A minibinder against a DeoR family transcriptional regulator

The target was a DeoR family transcriptional regulator from Bacillaceae, possibly just one domain of the protein. The site consisted of several loops, the edge of a strand and part of a helix.

Target sequence: MLARERQKQIKELVLSRKTLKISELSKKFKVSDMTIHRDIKAMVESGFVVKTFGGISLANQATNVSNRNECVVCYKSINFRLSCRLILTENRVETTCCMHCSFIRNQMLDHEVLEILCDDFFTSTTISARNAYFVMDTTLDLGCCQPQLLPFNQKEHAKRFVRGFGGTVVTFSEVMEIHWEKSKGCC

Starting binder, 69 residues: GKKYLIDYLDDEDFSYFPIVMLEFLEARDRLEDEEDIERYRAKQREIVNAKSREEIMRILAEMRAMANQ

Folding the sequences together gives this model.
């Protein structure tokens, strides 16, 4: 297996499981612990993961090091279940209160955004926003910035939510095509 | 300002909330009788309009009970 393909698979695993041990990865991929350390080095340096005892964790598990627990866009207090994280160039990580603010920040930072991480609303599984489905314009107002975007890993879960509480199911690409002038008064 | 569901719930409460929502909506999707579906819709309107932690937690308990029948 090529190192780049192994590194892609490690990224996918940490997104789904949040925390991984080095020994677990070395067993899975049949490589030494040192090889795994080399594979994850760039992920640690970019802020995608943080080092733990014997492993790595997805950045949303470990590091509220600023201790200002506020959205970078609207400055609301962060609710852990609704928050999203932008993984940026030069080892920067920013946190938003919800997916709406992450889309706004993505537009502001453009090429600096390497990844946007959100949590499935039902299961808490961390997913890349590019692979997520969102429910927009639902009647269940959780207090997110409007329009509220609730992320789901599975399209069927998003559809189930819409059947109950209204709204529409949209993809990341569809949200990126929306003219966001309506969100000028975010929060 | 206006208070929202997130403002009434602590972290532990809010971990519980989506679990109940999934259970309730799964049960709703299996219903065929319009009268039963309307009972579920009425409860959904209740949670949308809830205005206190006490009210939210009561409605969630009722939703879970309905889903487990």
């Amino acid at each position: 297996m090529l190192a780049r393909e192994r590194q892609k698979q490690i990224k996918e695993l940490v997104l789904s499981r949040k925390t991984l041990k080095i020994s677990e990865l070395s067993k899975k991929f049949k490589v030494s612990d040192m090889t795994i350390h080399r594979d994850i080095k760039a992920m640690v340096e970019s802020g995608f993961v943080v080092k733990t005892f014997g492993g790595i964790s997805l950045a949303n598990q470990a590091t509220n090091v600023s201790n200002r627990n506020e959205c970078v866009v609207c400055y609301k207090s962060i609710n852990f279940r609704l928050s999203c994280r932008l993984i940026l160039t030069e080892n920067r990580v920013e946190t938003t209160c919800c997916m709406h603010c992450s889309f706004i920040r993505n537009q502001m930072l453009d090429h600096e955004v390497l990844e946007i991480l959100c949590d499935d609303f039902f299961t808490s599984t961390t997913i890349s926003a590019r692979n997520a489905y969102f429910v927009m314009d639902t009647t269940l107002d959780l207090g997110c910035c409007q329009p509220q975007l609730l992320p789901f890993n599975q399209k069927e879960h998003a559809k189930r939510f819409v059947r109950g509480f209204g709204g529409t199911v949209v993809t990341f690409s569809e949200v990126m095509e929306i003219h966001w002038e309506k969100s000028k008064g975010c929060c | 300002g206006k208070k929202y569901l997130i403002d009434y719930l602590d972290d532990e409460d809010f971990s519980y909330f989506p679990i109940v929502m999934l259970e309730f909506l799964e049960a709703r999707d299996r219903l065929e009788d319009e009268e039963d579906i309307e009972r579920y819709r009425a409860k959904q309107r209740e949670i949308v309009n809830a205005k206190s932690r006490e009210e939210i937690m009561r409605i969630l308990a009722e939703m879970r009970a309905m889903a487990n029948q």

The starting binder laid its first helix across the site, from Phe14 against the target's Arg81, Leu82 and Leu142 to Glu26 and Asp29 against the target's Arg160. Its N-terminal loop lay along target residues 140 to 143, and its second helix rested on the target's Phe165. All structures and binding outcomes here were computed, and none was measured.

Design 1. Two edits were made to the starting binder: F17M+L25K. The predicted outcome for binding was a large decline, and no reliable pose emerged. Binder Phe17 had packed on the target's Phe121, Leu140 and Leu142, and Leu25 on its Arg160, Phe161 and Phe165. A lysine at 25 would bring positive charge among aromatic rings and beside an arginine, a likely cost, though losing the ring at 17 may also have mattered.

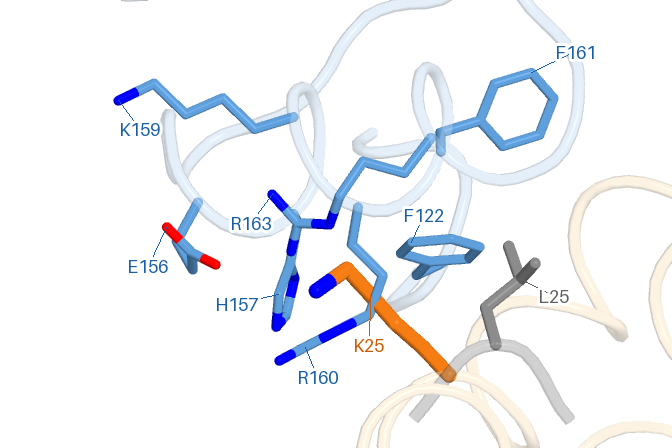
L25K laid onto the earlier pose near target Arg160, Phe161 and Arg163, with the old side chain gray, the new one orange and target residues blue. These views use one predicted model apiece and draw its polar contacts as dashes; the text counts only contacts that most of the models share.

Design 2. Grafting F14E+D29Q onto the best design so far, still the starting binder, greatly loosened its predicted grip on the target. The model could not place the variant with confidence. Glutamate replaced a ring that had lain on the target's Arg81, Leu82 and Leu142, while neutral glutamine could not keep Asp29's salt bridges to target Arg160 and Arg163. Either edit could have been responsible.

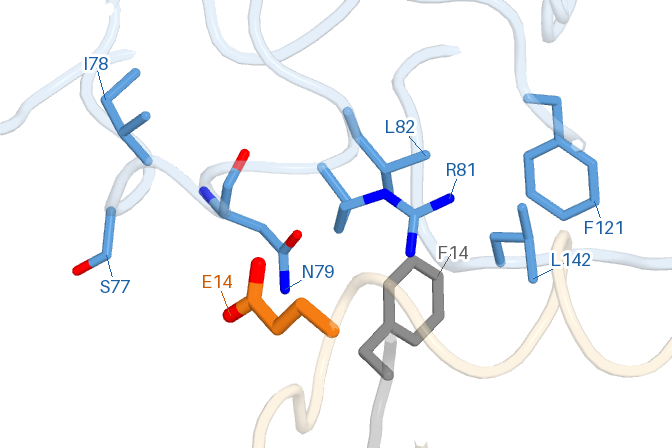
F14E laid onto the earlier pose, beside target Arg81, Leu82 and Leu142.

Design 3. The F14K+P18A variant was predicted to bind the target worse. Lys14 only grazed the target's Phe80 and Arg81, and Ala18 packed on target Phe122 where the proline had met Phe121. Binder Leu5 and Ile6 also lost some packing. Repulsion between Lys14 and Arg81 was one possible cause, and the smaller surface of alanine another.

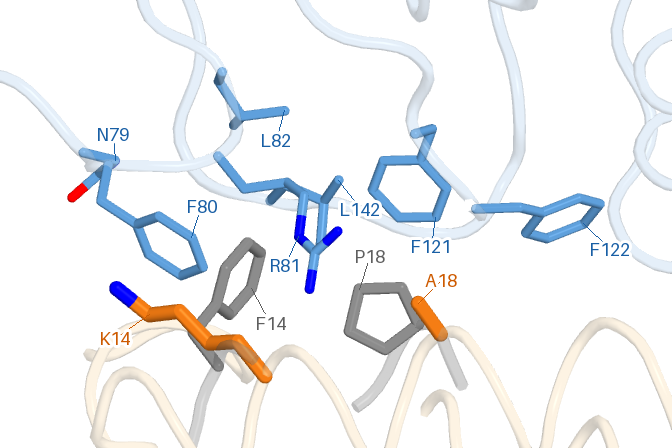
F14K+P18A, with target Phe80, Arg81, Phe121 and Phe122.

Design 4. The edits Y4I+Q44D were made to the binder. The computed outcome was a steep decline in binding, with no dependable pose. Binder Tyr4 had covered the target's Asp141, Leu142 and Gly143, and Gln44 had packed on target Gly164 and Phe165 while hydrogen bonding to the Gly164 backbone. Isoleucine lacks tyrosine's broad face, and aspartate would put a charge against a phenyl ring, so both edits were plausible causes.

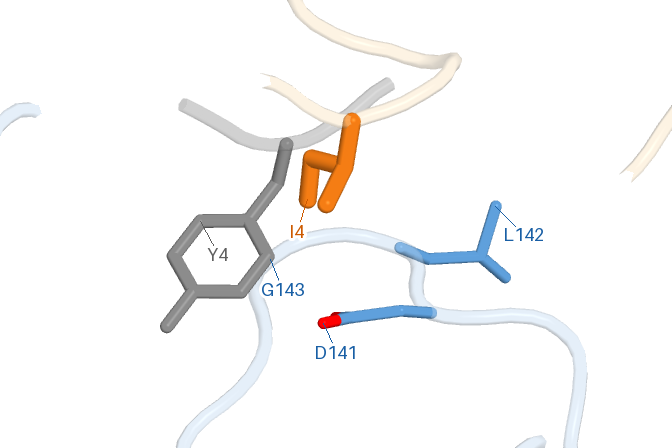
Y4I, beside target Asp141, Leu142 and Gly143.

Design 5. Adding E26A+D29H to the best design so far sharply weakened its predicted hold on the target, and left its placement uncertain. Binder Glu26 had formed a salt bridge with the target's Arg160, and Asp29 with both Arg160 and Arg163. Removing both acids probably left these arginines without a charge partner, though the design could not show which acid mattered more.

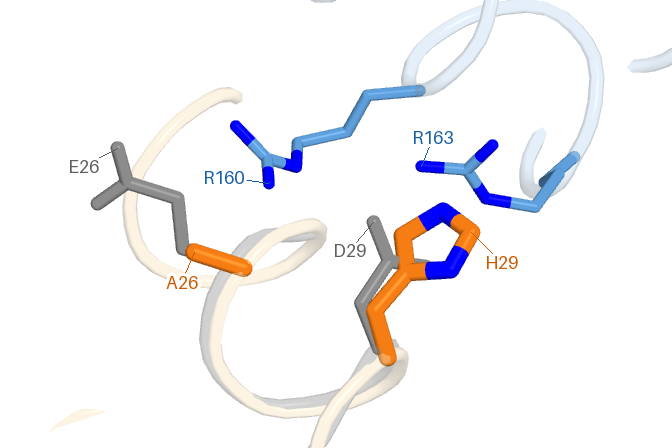
E26A+D29H laid onto the earlier pose, facing target Arg160 and Arg163.

Design 6. The I19R+M21L variant was predicted to bind the target far better, and it became the best design so far. Binder Met21 had packed on the target's Phe165, and Leu21 reached Phe121 as well. Arg19 brushed target Phe122, whereas Ile19 had made no lasting contact. Leucine fitting between the aromatic rings was the more obvious explanation, but the edits were not tested apart. The gain came despite some lost packing at binder Leu25 and Asp29.

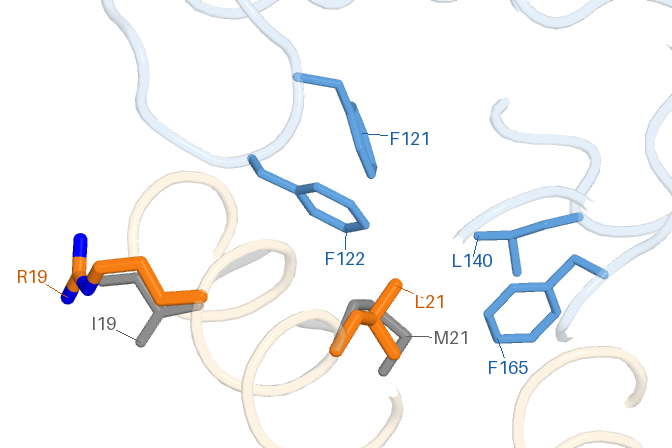
I19R+M21L, with target Phe121, Phe122 and Phe165.

Design 7. The next edits were S15D+L22M. The predicted outcome was essentially no change in binding, and they were not kept. Binder Asp15, like the serine, only skimmed the target's Arg81, and it now skimmed Ser124 too. Met22 kept leucine's packing on target Phe122 but lost His157. Small gains and losses elsewhere along the helix may have balanced out.

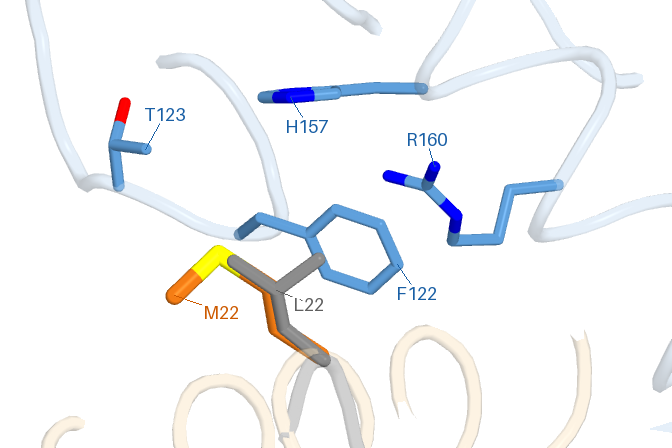
L22M, near target Phe122 and His157.

Design 8. Grafting Y4T+D29P onto the best design so far severely loosened its modelled grip, and no trustworthy pose was found. Threonine offered much less surface than binder Tyr4 had laid on the target's Asp141, Leu142 and Gly143. Proline removed the charge that paired with target Arg160 and Arg163, and could also have distorted the binder's first helix.

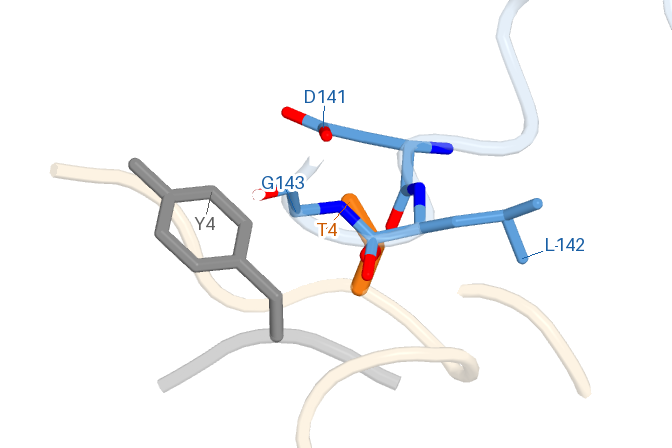
Y4T laid onto the earlier pose, beside target Asp141, Leu142 and Gly143.

Design 9. The L21V+V48F variant was predicted to bind much worse, and it could not be positioned reliably. Binder Leu21 had spanned the target's Phe121 and Phe165, and Val48 had sat against its Thr139, Leu140 and Phe165. Both replacements were hydrophobic, so shape was the likely problem: valine may have been too short at 21, or phenylalanine too bulky at 48.

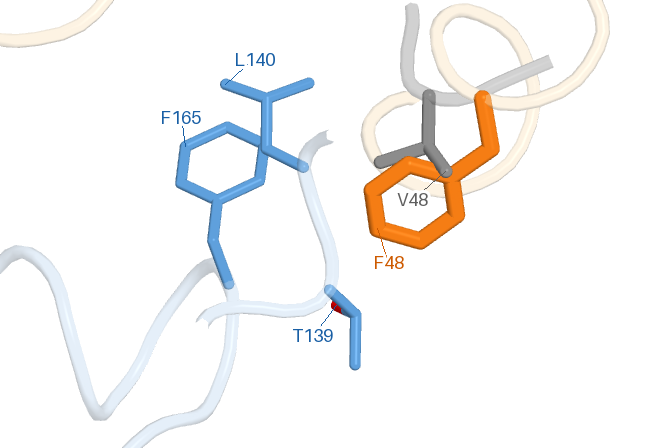
V48F, among target Thr139, Leu140 and Phe165.

Design 10. The binder received the edits I47L+V48N. The outcome for predicted binding was a large decline. Leu47 lost the contact isoleucine had made with the target's Phe165. Asn48 hydrogen bonded to the backbone of target Thr139 but gave up valine's packing, and binder Phe14, Phe17 and Pro18 each lost some packing too. The new hydrogen bond apparently could not make up for the poorer nonpolar fit.

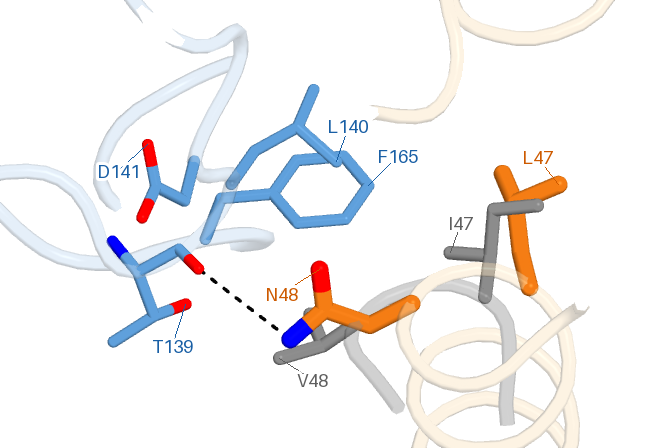
I47L+V48N, with target Thr139, Leu140 and Phe165.

Design 11. Grafting S15I+Q44I onto the best design so far improved its predicted grip on the target, and both edits were carried forward. Binder Ile44 packed on the target's Gly164 and Phe165 as glutamine had, without the backbone hydrogen bond, which was therefore dispensable here. Ile15 made only glancing contact with target Arg81 and Ser124. A nonpolar side chain may have suited Phe165 better, but the contacts did not clearly explain the gain.

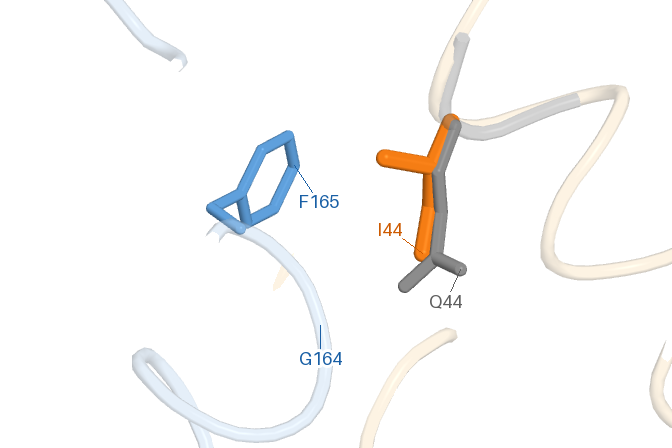
Q44I, beside target Gly164 and Phe165.

Design 12. The Y4L+F14Y variant was computed to bind the target less well. Binder Leu4 only brushed the target's Asp141 and Leu142 and no longer reached Gly143. Tyr14 gained a hydrogen bond and packing with target Asn79, but lost its contact with Leu142 and its backbone hydrogen bond to Arg81. Every replacement of Tyr4 had now accompanied a decline, suggesting that its ring mattered, although none was made alone.

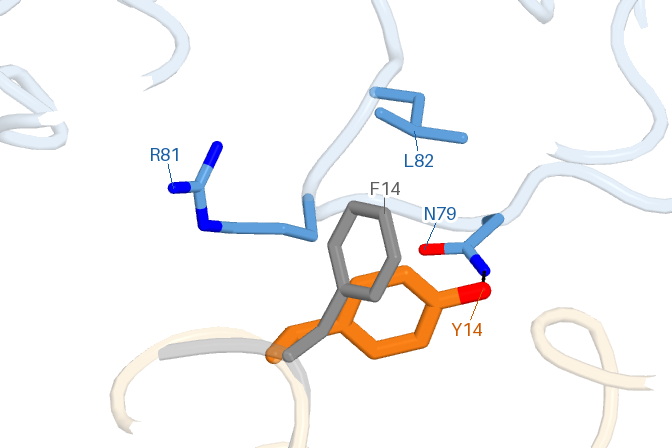
F14Y, with the old binder laid onto the new pose, near target Asn79, Arg81 and Leu82.

Design 13. The edits F14Q+R19K were introduced. The predicted outcome for binding was an improvement, making this the best design so far. Binder Gln14 left the target's Leu82 and Leu142, hydrogen bonded to Asn79 and packed on Phe80 and Arg81. Lys19 stayed as peripheral as the arginine had been. Binder Ile15 gained packing on target Phe80 and Phe17 on Phe121, while Leu5 and Ile6 lost contacts. Since Tyr14 had also bonded to Asn79, the closer fit around Phe80 seemed a better explanation than that bond alone.

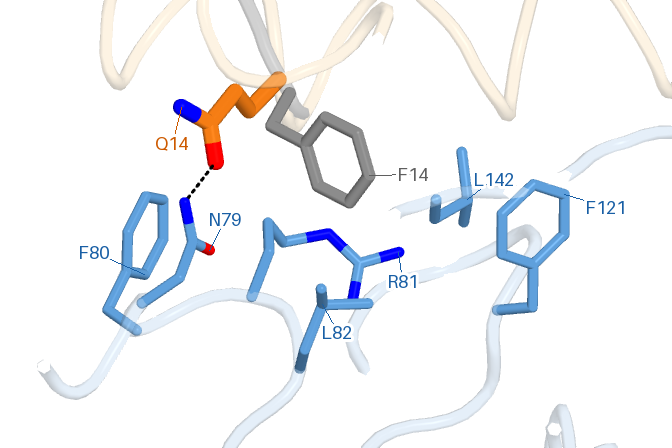
F14Q, with target Asn79, Phe80 and Arg81.

Design 14. Grafting L21I+E26L onto the best design so far left its predicted grip about the same, and the edits were dropped. Binder Ile21 kept contact with the target's Phe165 and traded Phe121 for Phe122. Leu26 still packed on target Arg160 without the salt bridge, while binder Asp29 added packing there. This suggested that Asp29 was the more important of the acids removed in design 5.

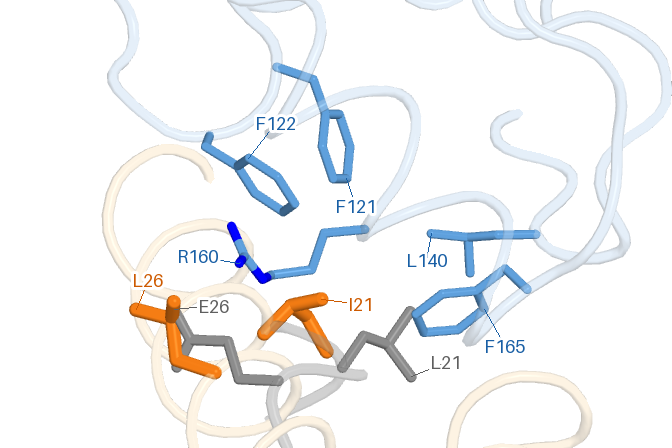
L21I+E26L, with target Phe121, Phe122, Arg160 and Phe165.

Design 15. The L25Q+R28D variant was predicted to bind more weakly. Binder Gln25 gained a hydrogen bond to the backbone of target Arg160 but lost leucine's packing on Phe122. Arg28 had packed on target Arg163 and bonded to its backbone despite their like charges, whereas the shorter Asp28 made no stable contact. Binder Asp29 also came close to the target's acidic Glu156. Lost packing and reach probably outweighed any relief from repulsion at 28.

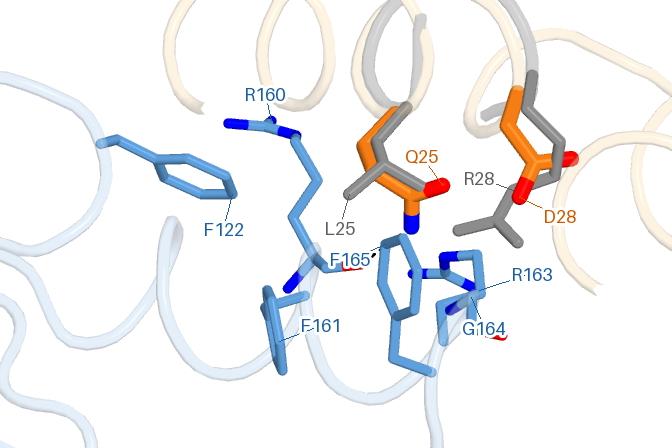
L25Q+R28D, with target Phe122, Arg160, Arg163 and Phe165.

Design 16. The binder was edited with I15L+P18D. The predicted outcome was a large drop in binding, without a credible pose. Binder Ile15 had packed on the target's Phe80, and Pro18 on its Phe121 and Phe122. Aspartate against those rings was the likelier cause, since burying a charge is costly, but the milder edit at 15 could not be excluded.

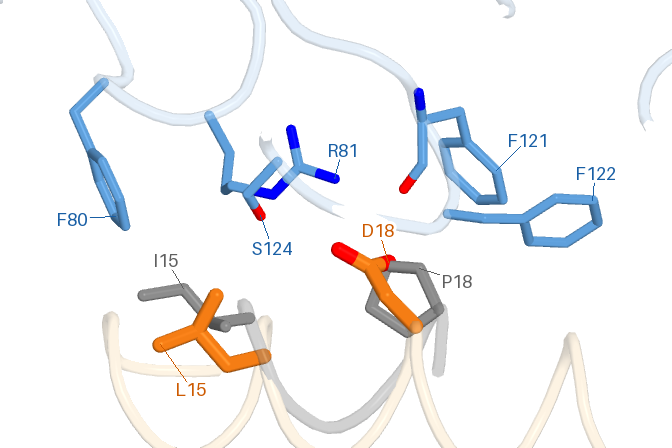
I15L+P18D laid onto the earlier pose, near target Phe80, Phe121 and Phe122.

Design 13 was the best overall. It differed from the start by F14Q+S15I+I19K+M21L+Q44I, had a confidently modelled interface and was predicted to bind far better than the starting binder.

Final sequence: GKKYLIDYLDDEDQIYFPKVLLEFLEARDRLEDEEDIERYRAKIREIVNAKSREEIMRILAEMRAMANQ

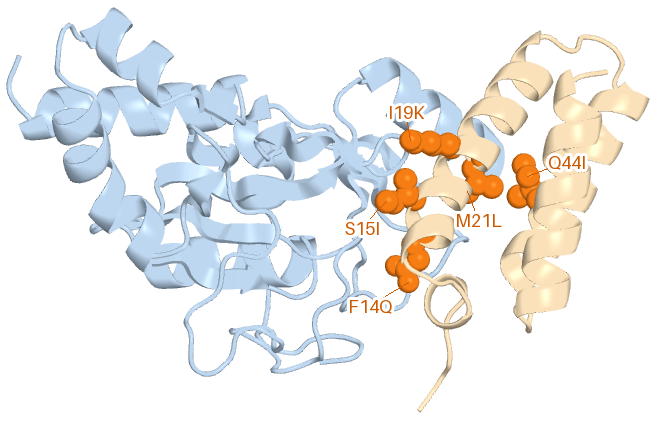
The final complex, with the target pale blue, the binder pale orange and the side chains that differ from the start as orange spheres.

The predictions favored a nonpolar center over the target's Phe121, Phe122 and Phe165, supplied by binder Phe17, Pro18, leucine or isoleucine at 21, Leu22 and Leu25, with Ile44, Ile47 and a compact Val48 around Phe165. At one end they favored neutral Gln14 and nonpolar Ile15 by the target's Phe80, and Tyr4 over the target loop at 141 to 143. At the other they favored an acid at 29 facing target Arg160 and Arg163 and a long side chain at 28, while the charge at 26 appeared optional. Designs fared worse with a charge at 14, 18, 25 or 44, a bulky or polar residue at 48, or the loss of Tyr4 or Asp29. Because all edits came in pairs, these preferences for single positions remained inferences.